# Reviewing a minibinder against an FHA domain protein

The target was an FHA domain protein from Streptosporangiales, possibly one domain of a longer chain. Its site spanned a tyrosine-rich helix, neighbouring strands and two loops.

Target sequence: MNEVGRGGARWRAIVGADPAYYQYMVDQGMLDPERIVFPVGLRRRGVPLEGERVRVGRGNRARGLVPEIDLGGTGGDPAVSQIHAVLLARPGGTWVLIDPGSTNGTTINGTADPIGRDVAVPLNDGDRIYLGAWTVIILQKGWSR

Starting 86-residue binder: MEEPPTPEERRYYREEMRFKRRAMRRLRREIRRQGGNARKARLRLKAIRKVERLYRKGGINAVLEYEAKMEGMPSVEAYRRFLREQ

The predicted pose of the binder on its target:
Amino acid sequence: MNEVGRGGARWRAIVGADPAYYQYMVDQGMLDPERIVFPVGLRRRGVPLEGERVRVGRGNRARGLVPEIDLGGTGGDPAVSQIHAVLLARPGGTWVLIDPGSTNGTTINGTADPIGRDVAVPLNDGDRIYLGAWTVIILQKGWSR
Amino acid sequence: MEEPPTPEERRYYREEMRFKRRAMRRLRREIRRQGGNARKARLRLKAIRKVERLYRKGGINAVLEYEAKMEGMPSVEAYRRFLREQ
């Protein structure tokens, strides 16, 4: 027995920028491309999903709010709410996505309609969460260090 | 000198295009359901289809060229190096 209790596969979030999503946001009239430019050389980063709650957002530096997936600061996504989305751990080692009331909404897997406010959306390996002006978060199950 | 796609790149872009084609099918269904109120779905579909068409027409190199331009990279080679270092 190699696992302790609920020792299923580890998950991580791969955070990056998606050009097609950005173009869609521009085409919708949701952002001015002269003011919100697609990021140059934004490094993709992996964030392990740990604990019971992972907050996603721009945060609020003045008030010490630093989300676990921090989309603020230099090179951050200015169209992301302070707390835009929350990932919650479920029994059995899976995760759900919740949008607690973001300004611009959250979409999953390239659909146009945003997820409902406070609706728990189950996440699967390979799911893609879109928020802000360009941000994509790709869920990866089975990641190991 | 032009470098051919690696096996890893071929796998990545194959999966990327599968994802895009699934999203396009969902969006087409949404457009049919919403009719005249489908502006957001049509715009989303347009943006996704652009990249999928680049792939169909010019393969991985066409998509890399597009992505390098969007990322502000001086060349596809620089962009490939950037991706490998992530």

All structures and binding effects here were computed, and confirming them would take experiments. Each design was compared with the parent sequence, the best up to that point.

## Phenylalanine 82 to alanine

Introduced into the starting binder, this change was a predicted improvement and was kept. Phe82 had rested against target Gly41, Leu42 and Arg43, whereas alanine only grazed Arg43. New contacts elsewhere, from binder Glu30 to target Thr111 and binder Met70 to target Tyr22, may have compensated.

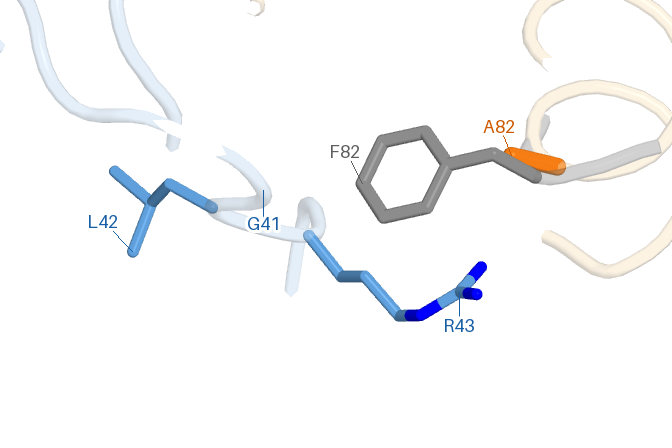
Phenylalanine 82 (gray) to alanine (orange), beside target Gly41, Leu42 and Arg43 (blue). The close-ups each come from a single predicted structure, whose polar contacts are dashed; a bond that most other predictions lack is treated as absent in the text.

## Glutamate 16 to leucine, glutamate 30 to valine, glutamine 34 to methionine, arginine 44 to glycine

Predicted binding after these changes was weaker, and the pose shifted. The binder lost Glu16's salt bridge to target Arg128, while its other changed positions gave up hydrogen bonds around target Thr107 to Asp113. These polar links had probably helped orient it.

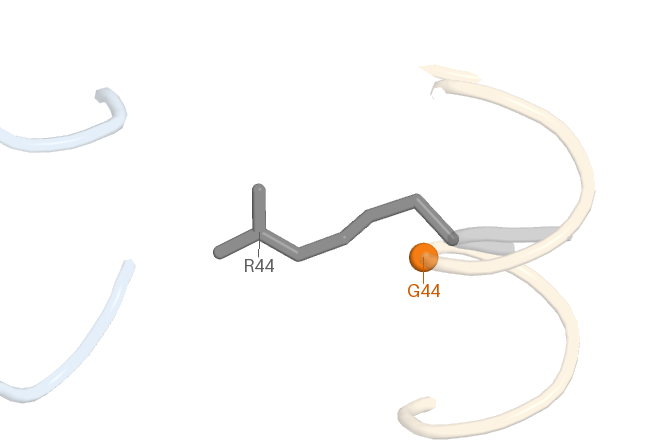
Arginine 44 to glycine, with the old binder superimposed on the new pose.

## Glutamine 34 to lysine, arginine 44 to tryptophan, glutamate 71 to tyrosine, alanine 82 to phenylalanine

Modelled binding after these changes was better than that of the parent sequence, and all four were carried forward.

Like the arginine, binder Trp44 lay against target Tyr21, Tyr24 and Gly110. Its broad ring also reached Ala20, Ala112 and Tyr130, plausibly suiting this aromatic patch, and it hydrogen-bonded to Gly110's backbone. Binder Tyr71 kept the backbone bond to target Gly41, adding contact with Phe38 and a hydrogen bond to Ala17's backbone. Lys34 replaced a hydrogen bond to target Asp113 with a salt bridge, and the restored Phe82 met target Gly41 and Arg43. No change could be credited alone.

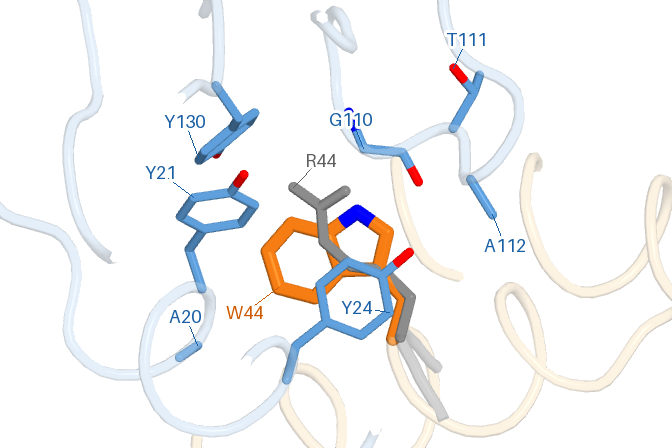
Arginine 44 to tryptophan, among target Tyr21, Tyr24, Gly110 and Tyr130.

## Isoleucine 60 to valine

This change yielded a binder predicted to be equivalent to the parent sequence, which stayed. Neither side chain steadily touched the target, and losing binder Gln86's hydrogen bond to the backbone of target Arg44 had no evident cost.

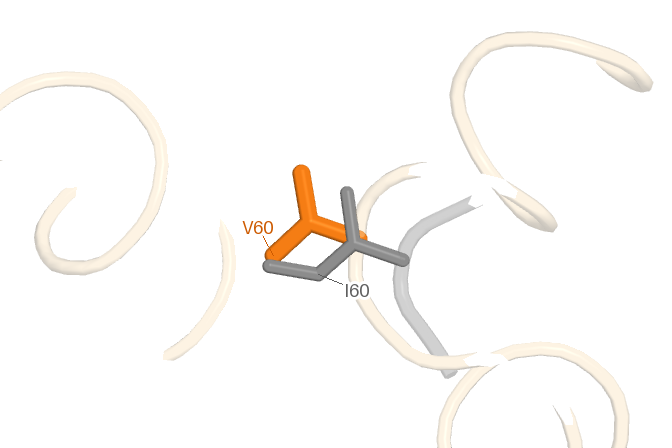
Isoleucine 60 to valine, with no target residue nearby.

## Arginine 14 to glutamate

Edited this way, the binder was expected to bind just as strongly, and the change was not kept. Neither residue engaged the target, which probably explained why reversing the charge was tolerated.

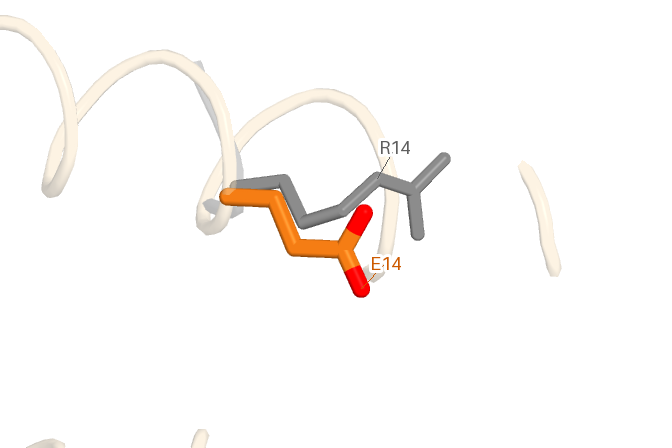
Arginine 14 to glutamate, away from the target.

## Phenylalanine 19 to isoleucine, alanine 23 to valine, lysine 34 to glutamine, lysine 46 to leucine

Together, these changes were a large predicted setback, leaving no reliable pose. In the parent sequence, Phe19 had lain against target Asn109 and Arg128, and Lys34 had paired with target Asp113. Losing that ring and charge, or crowding the target loop beside binder position 23, may have contributed.

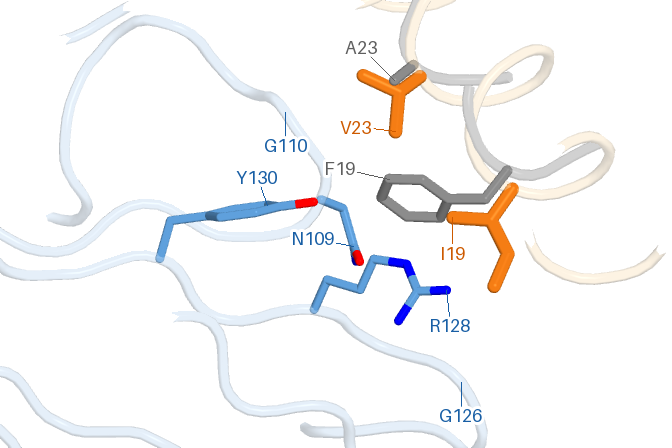
Phenylalanine 19 to isoleucine and alanine 23 to valine, near target Asn109, Gly110 and Arg128.

## Leucine 43 to isoleucine

Computed binding after this change was about the same, so leucine stayed. Both isomers contacted target Tyr24, Asp27 and Gln28, suggesting that branching mattered little there.

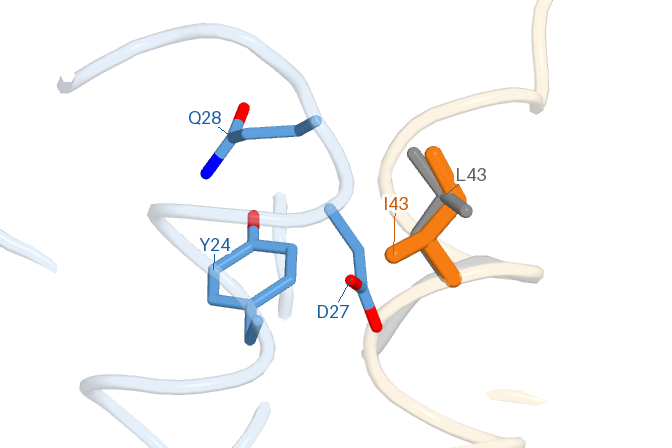
Leucine 43 to isoleucine, against target Tyr24, Asp27 and Gln28.

## Glutamate 16 to arginine, phenylalanine 19 to tyrosine, tryptophan 44 to serine, tyrosine 71 to tryptophan

Predicted binding after these changes was far worse than that of the parent sequence, and the binder could not be placed confidently. Arginine at 16 might have repelled target Arg128, while serine was probably too small to cover the patch under binder Trp44.

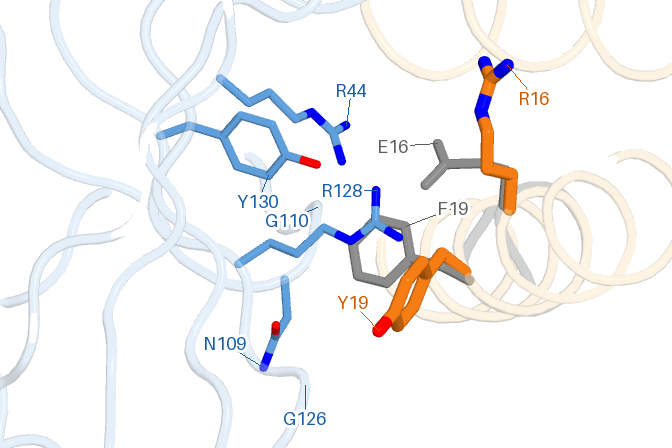
Phenylalanine 19 to tyrosine and glutamate 16 to arginine, overlaid on the earlier pose near target Asn109 and Arg128.

## Arginine 26 to lysine, leucine 27 to glutamine, glutamate 30 to arginine, methionine 73 to arginine

These changes yielded a far looser binder in the prediction. Binder Arg30 turned a like-charge approach to target Asp113 into a salt bridge, but binder Lys34 lost its own. Lys26 lacked arginine's hydrogen bond to target Asn109, and Gln27 traded leucine's packing along target Gly110 to Ala112 for a hydrogen bond. The new polar contacts apparently could not repay those losses.

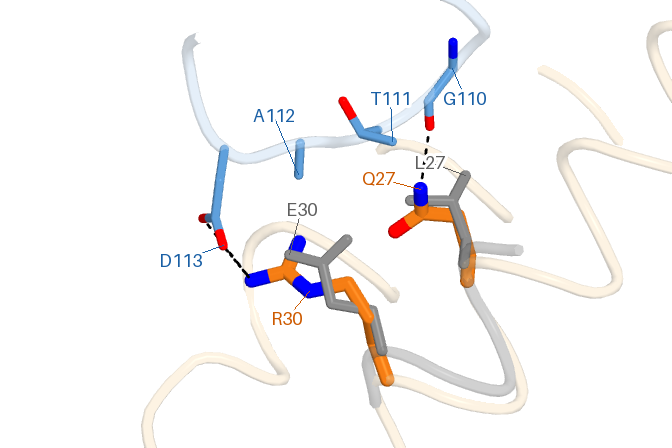
Glutamate 30 to arginine and leucine 27 to glutamine, beside target Gly110 to Asp113.

## Tyrosine 12 to arginine, alanine 23 to phenylalanine, leucine 27 to glutamine, methionine 70 to valine

So edited, the binder was expected to bind much less strongly, with no dependable pose. Binder Tyr12 had hydrogen-bonded to target Arg44, which another arginine might repel. Phenylalanine may have crowded target Asn109 and Gly110, and the nonpolar contacts of binder Leu27 and Met70 were also at risk.

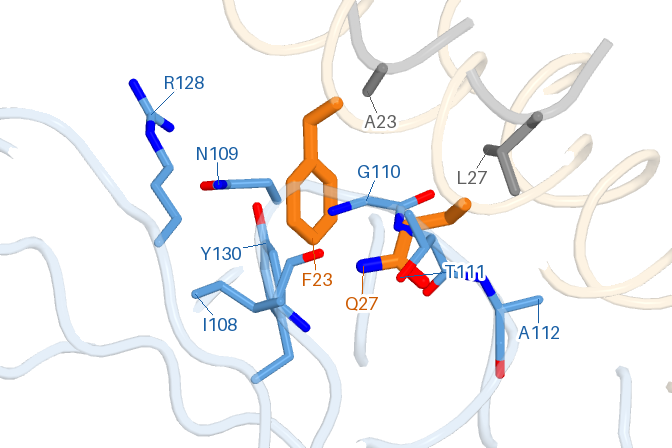
Leucine 27 to glutamine and alanine 23 to phenylalanine, overlaid on the earlier pose near target Asn109 to Ala112.

## Tyrosine 71 to histidine

Introduced alone, this change was neutral for predicted binding and was not adopted. Histidine kept the contact with target Phe38 and the backbone bond to Gly41, so the lost hydrogen bond to Ala17 seemed dispensable.

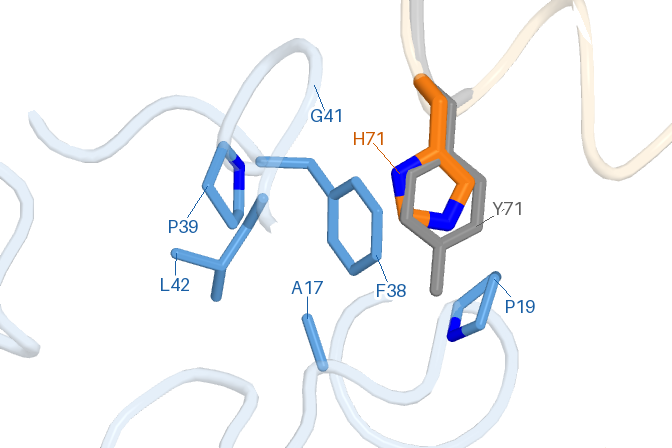
Tyrosine 71 to histidine, near target Ala17, Phe38 and Gly41.

## Glutamate 16 to lysine, arginine 26 to lysine, phenylalanine 82 to valine, glutamate 85 to aspartate

Modelled binding after these changes was far weaker, and the pose was uncertain. Lysine could not sustain Glu16's salt bridge to target Arg128, and the shorter aspartate may have missed Glu85's partner, target Arg43. Losing Phe82 was a less obvious cause, since alanine there had earlier been favored.

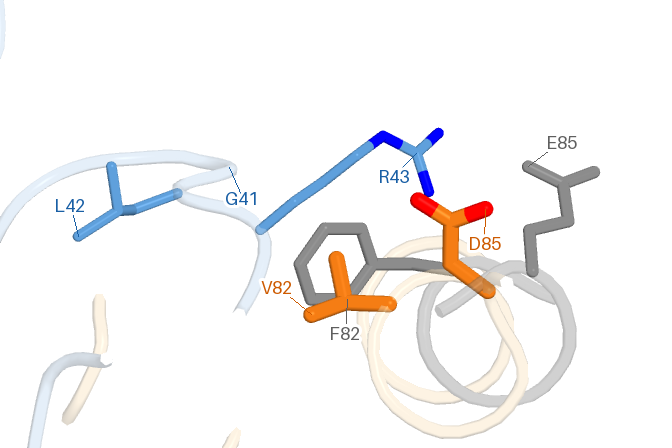
Phenylalanine 82 to valine and glutamate 85 to aspartate, overlaid on the earlier pose beside target Gly41 to Arg43.

## Glutamate 15 to tyrosine, asparagine 37 to lysine, isoleucine 60 to valine, methionine 73 to phenylalanine

Predicted binding after these changes was better than that of the parent sequence, and all were kept. Binder Phe73 settled against target Gly41, which methionine had only brushed, perhaps because glycine leaves its backbone open to a flat ring. Tyr15 only skimmed target Gly126 and Arg128, and binder positions 37 and 60 made no lasting contact. Phe73 was thus a plausible contributor, though never tested alone.

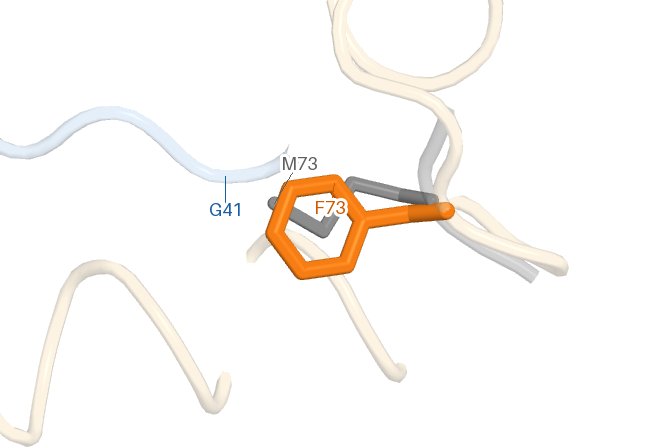
Methionine 73 to phenylalanine, beside target Gly41.

## Glutamate 16 to lysine, alanine 23 to lysine, alanine 47 to phenylalanine, glutamine 86 to valine

These changes yielded a binder computed to be far looser, without a trustworthy pose. Positive charge near target Arg128 was again suspect, and phenylalanine may not have fitted where binder Ala47 had met target Ala20 and Tyr24.

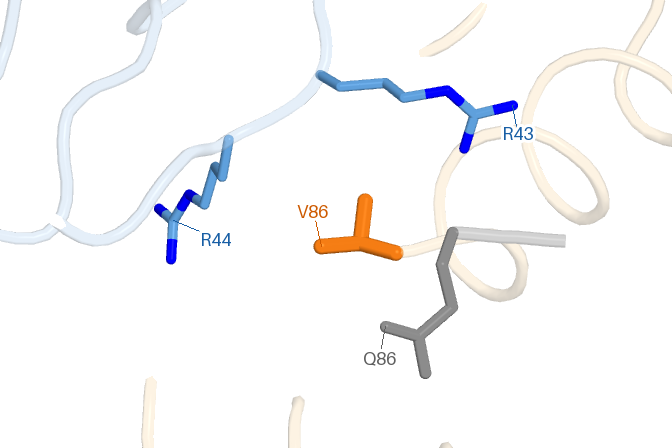
Glutamine 86 to valine, overlaid on the earlier pose near target Arg43 and Arg44.

## Arginine 26 to methionine

With this change, the binder was expected to bind about as strongly, and arginine stayed. Methionine's new contact with target Gly110 may have offset losing both the hydrogen bond to target Asn109 and binder Trp44's hold on Gly110.

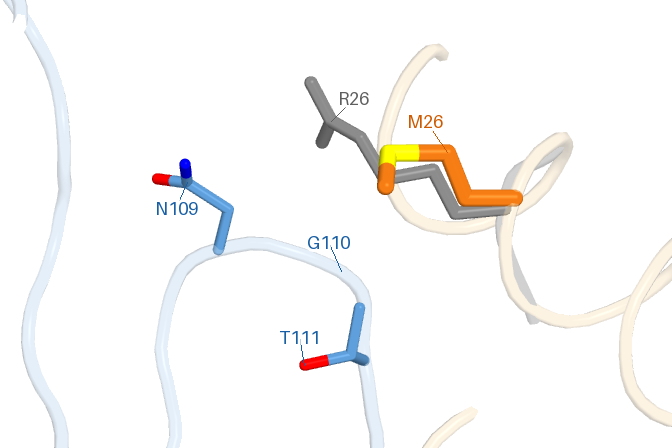
Arginine 26 to methionine, beside target Asn109, Gly110 and Thr111.

## Alanine 41 to glutamate, isoleucine 48 to alanine, methionine 70 to serine, tyrosine 71 to histidine

Introduced together, these changes were a large setback for predicted binding. Binder Glu41 brought negative charge near target Asp113, and binder Leu27 and Glu30 lost contacts with that loop, possibly through repulsion. Ser70 still touched target Pro19 and Phe38. His71, previously neutral alone, hydrogen-bonded to the backbone of target Pro39 instead of Gly41.

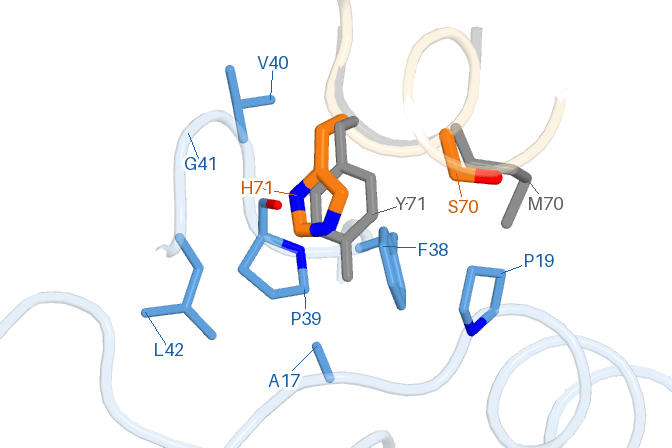
Tyrosine 71 to histidine and methionine 70 to serine, near target Pro19, Phe38, Pro39 and Gly41.

## What the predictions favored

The best design, predicted to bind far better than the start, differed from it by Tyr15, Lys34, Lys37, Trp44, Val60, Tyr71 and Phe73.

Final sequence: MEEPPTPEERRYYRYEMRFKRRAMRRLRREIRRKGGKARKARLWLKAIRKVERLYRKGGVNAVLEYEAKMYGFPSVEAYRRFLREQ

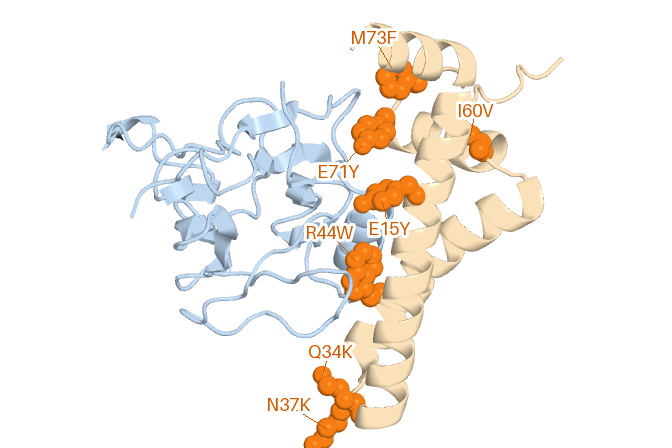
The final complex, with the target pale blue, the binder pale orange and changed side chains as orange spheres.

The predictions favored a large aromatic at binder position 44, against the target's tyrosines, and rings at 71 and 73, by target Phe38 and Gly41. Histidine or tyrosine served at 71, and either leucine or isoleucine at 43. Binder Phe19, Leu27 and Met70 supplied further nonpolar contact. The favored charges were an acid at binder 16 facing target Arg128 and a lysine at binder 34 facing target Asp113.

The predictions disfavored designs with positive charge at binder 16, an acid at 41, a small residue at 44, glutamine at 27, or larger replacements for Ala23 and Ala47. Most of these preferences came from grouped changes, so each position's share remained an inference.